Redesigning a minibinder against a bacterial DUF523 domain protein, one substitution at a time

The target is a DUF523 domain-containing protein from bacteria, and the binder is a 90-residue minibinder.

Target sequence: MLLGVESEARERETVLVSACLLGRPCRYDGRSRPDEPLARALEAEGVAVLGFCPEEEGGLPTPRPPASLTGEGAAAVLDGHGRVLTDGGADVTAAFVAGAEAALAACRAHLVRRAFLKERSPSCGVETTHVAGARVEGRGVTTELLARAGLCVEGVEGGSEGD
Starting binder sequence: NEEVRRFTFYNLLILALVALYDSGSEEAFDELLKVIPKALKDENYRELFRNMLKQLAKQYPKLVDVIREAYERETDPKVKKALEEILEAQ

Computed backbone of the complex, before any changes:
Amino acid sequence: MLLGVESEARERETVLVSACLLGRPCRYDGRSRPDEPLARALEAEGVAVLGFCPEEEGGLPTPRPPASLTGEGAAAVLDGHGRVLTDGGADVTAAFVAGAEAALAACRAHLVRRAFLKERSPSCGVETTHVAGARVEGRGVTTELLARAGLCVEGVEGGSEGD
Amino acid sequence: NEEVRRFTFYNLLILALVALYDSGSEEAFDELLKVIPKALKDENYRELFRNMLKQLAKQYPKLVDVIREAYERETDPKVKKALEEILEAQ
Repeated sequence: MLLGVESEARERETVLVSACLLGRPCRYDGRSRPDEPLARALEAEGVAVLGFCPEEEGGLPTPRPPASLTGEGAAAVLDGHGRVLTDGGADVTAAFVAGAEAALAACRAHLVRRAFLKERSPSCGVETTHVAGARVEGRGVTTELLARAGLCVEGVEGGSEGD
Repeated sequence: NEEVRRFTFYNLLILALVALYDSGSEEAFDELLKVIPKALKDENYRELFRNMLKQLAKQYPKLVDVIREAYERETDPKVKKALEEILEAQ
């Protein structure tokens, strides 16, 4: 969670990036998916990078059981009609919603307008996510909330691990 | 749903107060001392709050002072243990 970077943020743009894409080992399995081309592109733009893992920021440990959205996906979760369940059936909805809200709060505090989020994630997927244990077209919970707030959200596959 | 909203509210309140404290607000210190133990009293979400606070204290080291003071004041054994675990992670 990062707040309070004021004077420097006003001189250059800050973008939000899924922390695992920056090499932080915060995925459910304790691994990362660093994306070197993304890192070089952002460095070349001269933007400040804010790394964020919504699942950890919502209170989930690393490692943790993999999770999937239920029912009608991320919008339903945010609207109170859907849930996020682990493979073992534990309800982690509160953590996912809180993590999404924390991401939005961080974006507002740092005047973030663009986010680069890891595809194929129940939290961060932009065009692909997990519903009922299957990879499907759809948004993760954090992506849905940021998009509703007007952020430009781009999906990134990450490094070659492909898990 | 009401429980998820309550958890989210406390999470966001703590984040805002930590930012204010990090920026120099003495009032935020006092408010964090009140809010953090209340959050940890929720037995359904205690573990999530504890994990969140562990990570937040790593990002904002000044929060450790608040956690230590809350620990010293706390009498509820479950809340006190959660605070101790946060301190031990630092």

The site on the target has two parts. One is a helix lined with small residues, running from T93 through A94, A95, V97, A98, E101 and A102 to A105. The other is the stretch E56, E57, G58, G59, L60 and P61, with R24 nearby. The binder lays its helix 1 and helix 3 here, with Y45 reaching in from a loop. Structures and outcomes alike are computed, not measured: each effect comes from comparing how a structure prediction model scores the interfaces. Whether any of these designs binds in reality is unknown. Each variant is compared with the baseline, the best design so far.

The first variant is L12T. L12 sits on the binder's helix 1, where its side chain rests against target E101. Does L12T reduce how well the binder is predicted to hold the target?

Result: Yes, the predicted hold is reduced, and the baseline stays as it was. T12 can't be placed with confidence. Threonine is smaller and more polar than leucine, so it probably offers too little greasy surface here.

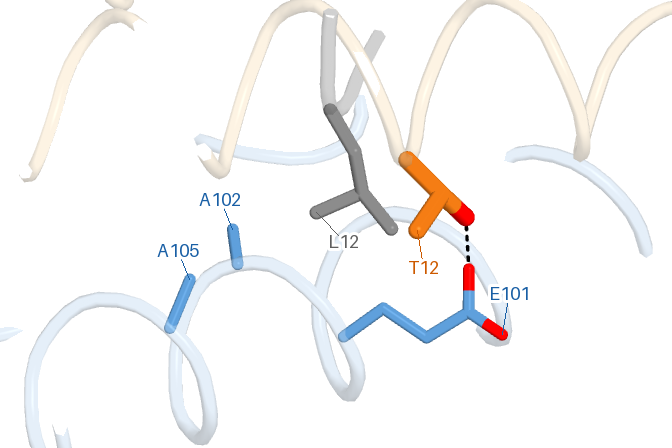
The L12T substitution, with the old side chain in gray, the new one in orange and target residues E101, A102 and A105 in blue. In every panel, a dashed line is a polar contact in that particular model; some don't hold up in repeat predictions, and the text doesn't count them.

Next come two substitutions together, T8V/Q55N. T8, on helix 1, touches target E101. Q55, on helix 3, makes only marginal contact with target E56. True or false: T8V/Q55N would cost the binder some of its predicted binding.

Result: False; predicted binding rises by a large margin, and this variant becomes the baseline. V8 now lies against V97 and A98 as well as E101, while the N55 side chain hydrogen-bonds to the backbone of E56. Valine's apolar surface plausibly suits V97 and A98 better than threonine's, but the two changes came together, so neither can claim the gain.

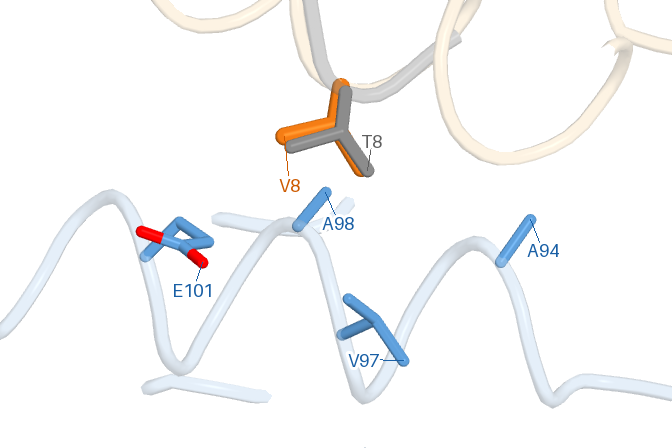
The T8V substitution beside target residues A94, V97, A98 and E101.

N11D/L12F changes two neighbors on helix 1. N11 rests on target A98, and L12 on E101. Which direction does predicted binding move with N11D/L12F?

Result: Sharply downward, so the baseline stands. Neither new side chain has a confident position. An aspartate brings negative charge to a site that already holds several glutamates, and phenylalanine is bulkier than leucine; either could be responsible, and this variant can't separate them.

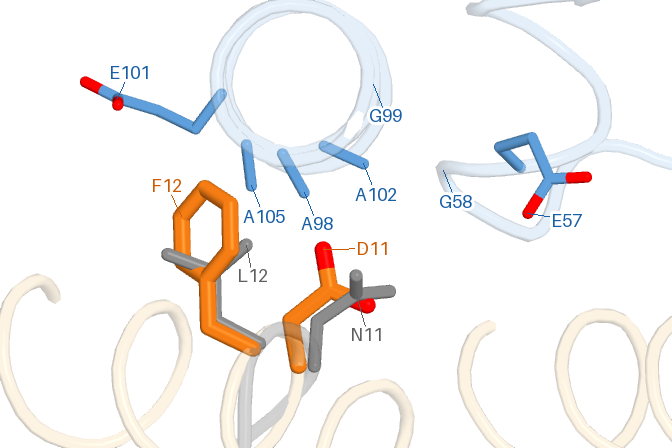
The N11D and L12F substitutions laid onto the earlier design's pose, near target residues E57, G58, A98, G99, E101, A102 and A105.

V8M returns to position 8, where the baseline's valine touches V97, A98 and E101 on the target. How is the predicted favorability of binding affected by V8M?

Result: It goes down a long way, and V8 is kept. M8 reaches the same three residues, though V4 loses its contact with A94. Methionine is longer and more flexible than valine and may fit less neatly, but the contacts alone don't account for so large a drop.

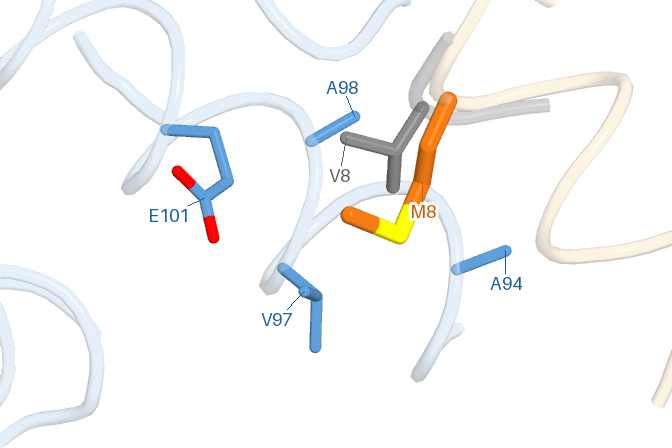
The V8M substitution beside target residues A94, V97, A98 and E101.

V4I adds a single carbon near the start of helix 1. V4 sits against target A94 and V97. Does V4I weaken the binder's predicted hold?

Result: No, the predicted hold becomes firmer, and V4I joins the baseline. I4 keeps both contacts and adds T93, which is probably the benefit of a slightly larger apolar side chain.

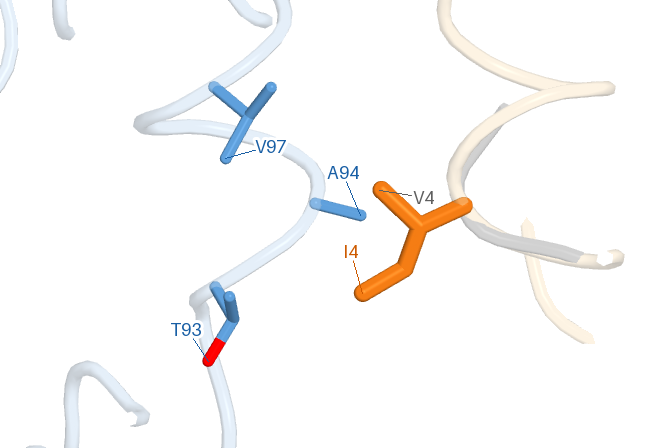
The V4I substitution beside target residues T93, A94 and V97.

Y45I/Q59R pairs a loop position with one on helix 3. Y45 rests on target A94, and the Q59 side chain hydrogen-bonds to E57. True or false: Y45I/Q59R would cost the binder some of its predicted binding.

Result: True, and the predicted loss is large, so neither change is kept. I45 has no steady contact with the target. R59 forms a salt bridge with E57 but also lies close to R24, which has the same charge, and F7 picks up G58. Losing the tyrosine's contact and crowding two arginines may both hurt, but their shares can't be told apart.

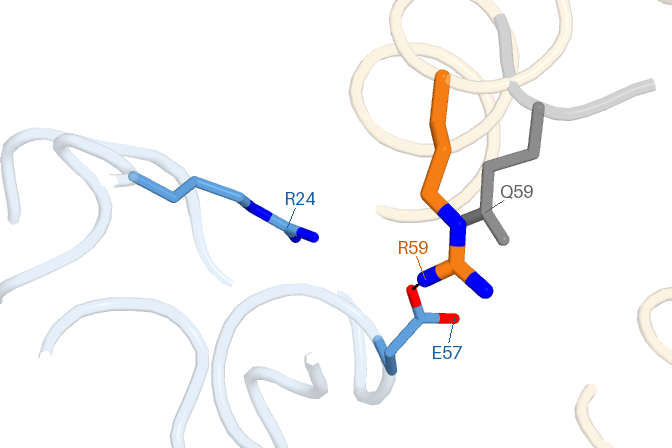
The Q59R substitution beside target residues R24 and E57.

V18A trims a helix 1 residue that has no steady contact with the target. Which direction does predicted binding move with V18A?

Result: Essentially nowhere, and the baseline keeps its valine. A18 doesn't touch the target either. Elsewhere, L15 loses A102 and Q59 loses its hydrogen bond to E57, yet the prediction hardly shifts, which the contacts don't explain.

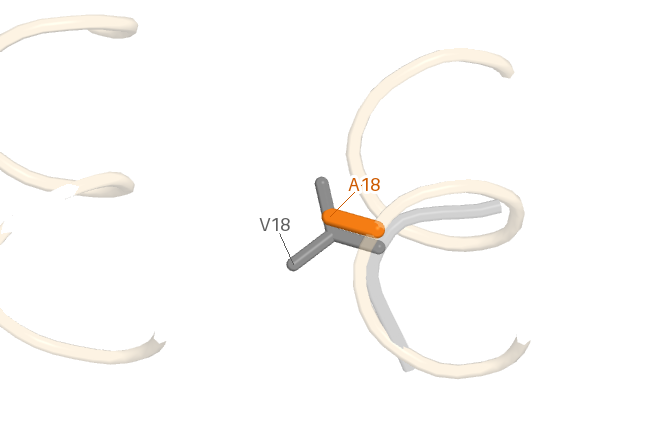
The V18A substitution, with no target residue close enough to be drawn.

F7Y adds one hydroxyl group to a helix 1 phenylalanine that lies against target A94 and A98. How does F7Y affect the predicted favorability of binding?

Result: It goes up, and Y7 enters the baseline. The ring keeps both alanines, and the side chain gains a hydrogen bond to the backbone of G58. L12 also picks up A102, while L48 loses G59. The likely reason is that tyrosine keeps the aromatic surface and adds a polar group that finds a partner.

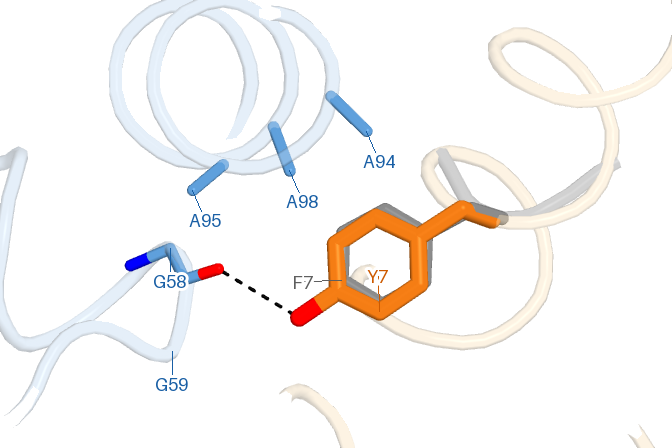
The F7Y substitution beside target residues G58, G59, A94, A95 and A98.

L56Q swaps a greasy helix 3 side chain for a polar one. L56 only grazes target E57. Would L56Q loosen the predicted grip on the target?

Result: No, the grip is predicted to tighten, and Q56 is carried forward. Its side chain hydrogen-bonds to E57, a charged residue that leucine could not pair with.

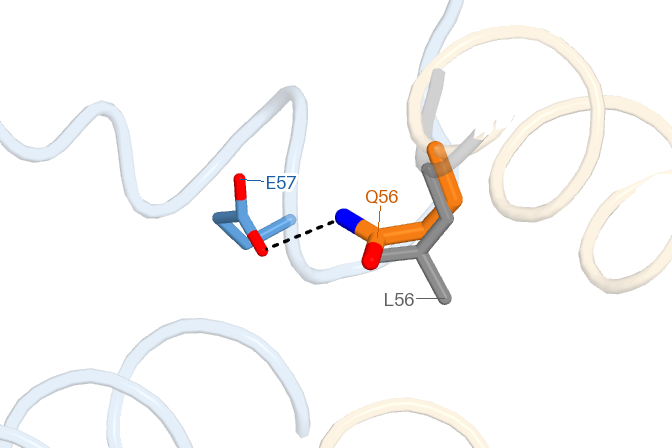
The L56Q substitution beside target residue E57.

V8F tests a large aromatic ring at position 8, where V8 touches V97, A98 and E101. True or false: V8F would cost the binder some of its predicted binding.

Result: True, by a large margin, and V8 stays. F8 gains A94 but gives up E101. Around it, I4 loses T93 and V97 and N11 loses A98, though N55 gains contact with E56. The ring is probably too bulky for this spot and disturbs its neighbors.

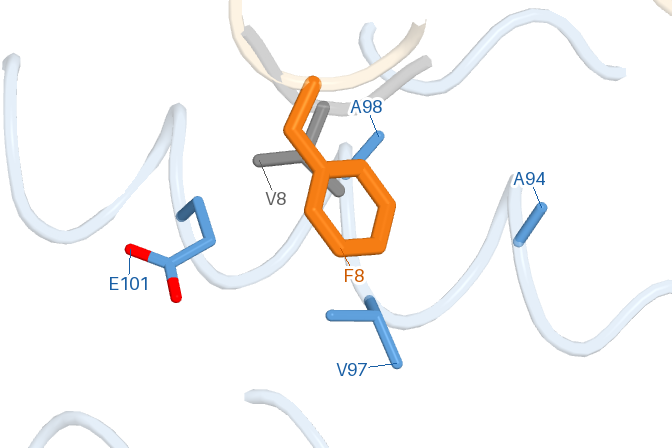
The V8F substitution beside target residues A94, V97, A98 and E101.

N11H/L12M revisits two helix 1 neighbors. In the current baseline, the N11 side chain hydrogen-bonds to the backbone of E57 and rests on A98, while L12 touches E101 and A102. Which direction does predicted binding move with N11H/L12M?

Result: It stays about flat, so the baseline is unchanged. H11 keeps both of asparagine's interactions and adds G58, and M12 keeps both of leucine's contacts. Against that, I4 loses V97, N51 loses P61, and N55 loses a hydrogen bond to the backbone of L60. Similar polarity at 11 and similar greasiness at 12 may be why little changes.

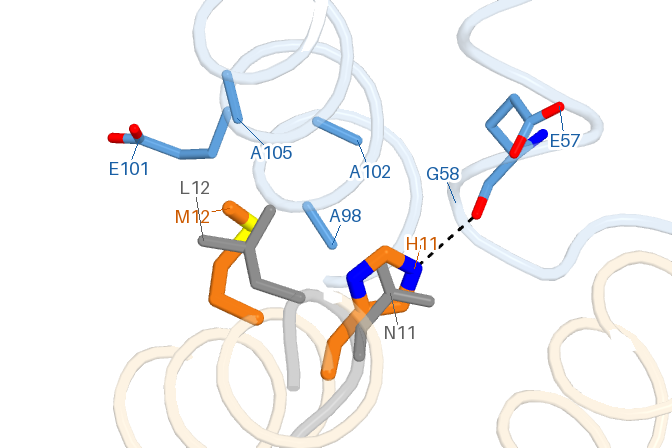
The N11H and L12M substitutions beside target residues E57, G58, A98, E101, A102 and A105.

N55E alters a helix 3 side chain that hydrogen-bonds to the backbone of both E56 and L60. How is the predicted favorability of binding affected by N55E?

Result: It drops steeply, and N55 remains. Both hydrogen bonds vanish, and E55 sits near E56. Two negative charges side by side probably repel each other.

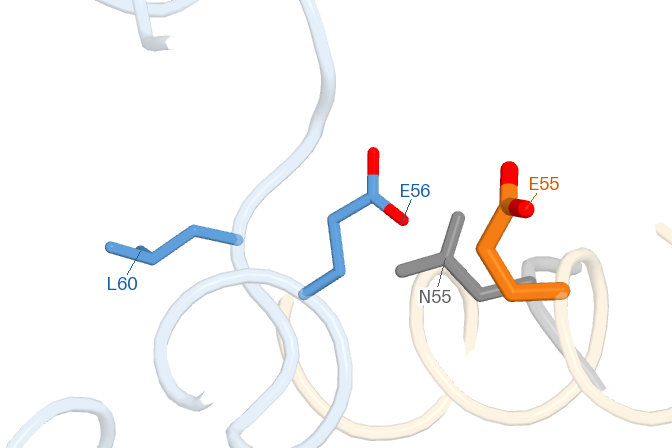
The N55E substitution beside target residues E56 and L60.

V8T/L15F puts threonine at position 8 alongside a second helix 1 change. V8 touches V97, A98 and E101; L15 has only slight contact with E57 and A102. Does V8T/L15F reduce the predicted hold?

Result: Yes, it is reduced, and both original residues stay. T8 keeps V97 and A98 but loses E101, F15 does no more than L15 did, and N55 loses its hydrogen bond to L60. Threonine's extra polarity is a plausible cause, though L15F may contribute.

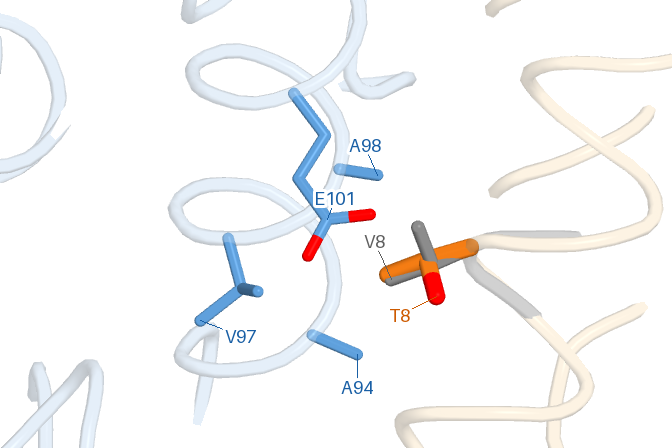
The V8T substitution beside target residues A94, V97, A98 and E101.

Q59K gives helix 3 a positive charge where the Q59 side chain hydrogen-bonds to target E57. True or false: Q59K would cost the binder some of its predicted binding.

Result: False; predicted binding is about the same, and the baseline keeps glutamine. K59 forms a salt bridge with E57, but N51 loses its hydrogen bond and its contact with G59. One favorable interaction may simply be offsetting the loss of others.

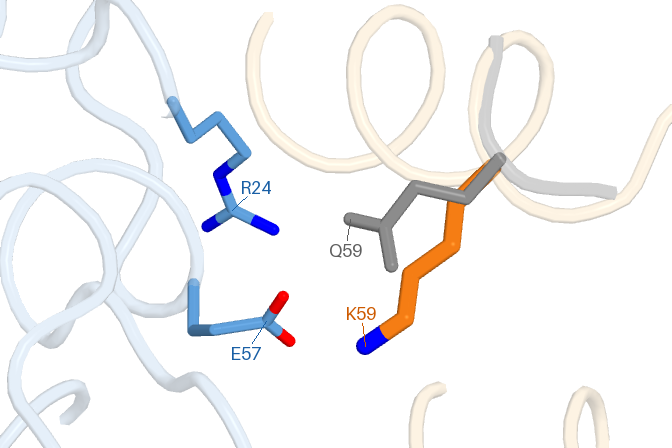
The Q59K substitution beside target residues R24 and E57.

L48I/N51G changes two helix 3 positions. L48 rests on target A95. N51 lies against G59 and P61, and its side chain hydrogen-bonds to the backbone of G59. Which direction does predicted binding move with L48I/N51G?

Result: Downward, so neither is adopted. I48 touches G59 instead of A95, G51 keeps only a faint contact with G59, and Q59 loses its hydrogen bond to E57. Glycine has no side chain to replace what asparagine did, which probably matters, but L48I can't be cleared.

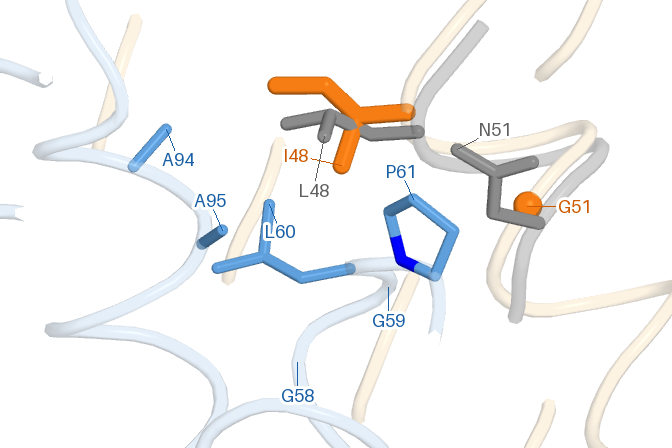
The L48I and N51G substitutions beside target residues G58, G59, L60, P61, A94 and A95.

Y7R replaces the aromatic ring that rests on A94 and A98 and hydrogen-bonds to the backbone of G58. How does Y7R affect the predicted favorability of binding?

Result: It falls far, and Y7 stays. R7 has no confidently predicted position. A charged, flexible chain is likely a poor substitute for an aromatic ring against alanines.

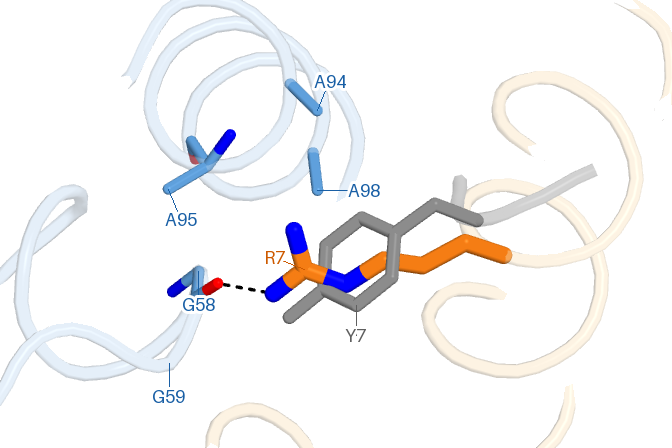
The Y7R substitution beside target residues G58, G59, A94, A95 and A98.

L12I rearranges the branching of a helix 1 side chain that touches E101 and A102. Does L12I weaken the predicted hold?

Result: No, the hold is about the same, and the baseline keeps leucine. I12 touches the same two residues, as might be expected from a side chain of equal size and similar greasiness.

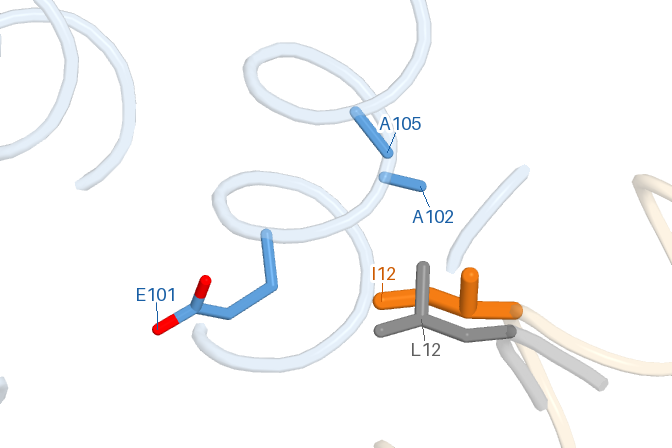
The L12I substitution beside target residues E101, A102 and A105.

The overall best is therefore the starting binder with V4I, F7Y, T8V, Q55N and L56Q, and it is predicted to bind far better than the start.

Final binder sequence: NEEIRRYVFYNLLILALVALYDSGSEEAFDELLKVIPKALKDENYRELFRNMLKNQAKQYPKLVDVIREAYERETDPKVKKALEEILEAQ

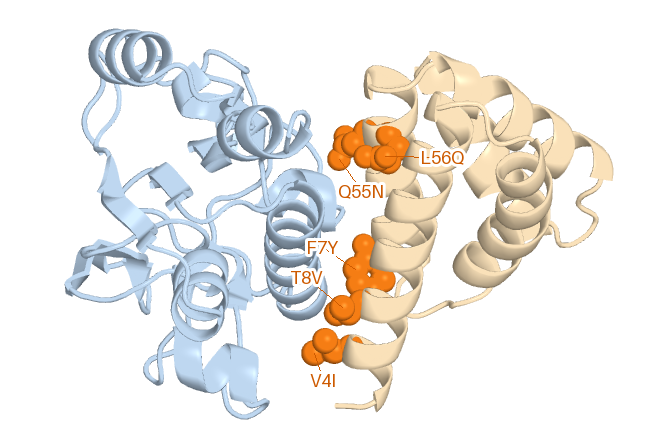
The whole final complex, with the target in pale blue, the binder in pale orange and the side chains that differ from the start as orange spheres.

What does this target want from a binder? Along its small-residue helix, the predictions favor apolar side chains of the right size from binder helix 1. Isoleucine does better than valine at position 4. Position 8 is the fussiest: valine is favored, methionine and phenylalanine are much worse, and threonine trails, though it was always exchanged alongside another change. Position 12 accepts leucine or isoleucine, and methionine when paired with N11H, but not threonine. Position 7 wants an aromatic ring, best as tyrosine, which also reaches the backbone of G58.

Around E56 to P61, the predictions favor polar side chains that can hydrogen-bond. Asparagine serves at 11, 51 and 55, and glutamine at 56 and 59, where lysine does about as well. Histidine at 11 looks tolerable, judged only together with L12M. Y45 and L48 appear worth keeping, but each was changed only with a partner, so the evidence is weaker.

What to avoid is added negative charge beside the target's glutamates, clearest at position 55 and only suggested at 11, along with oversized side chains at 8 and a charged one at 7. New contacts alone are no guarantee either: several variants gained some and were still predicted to bind less well.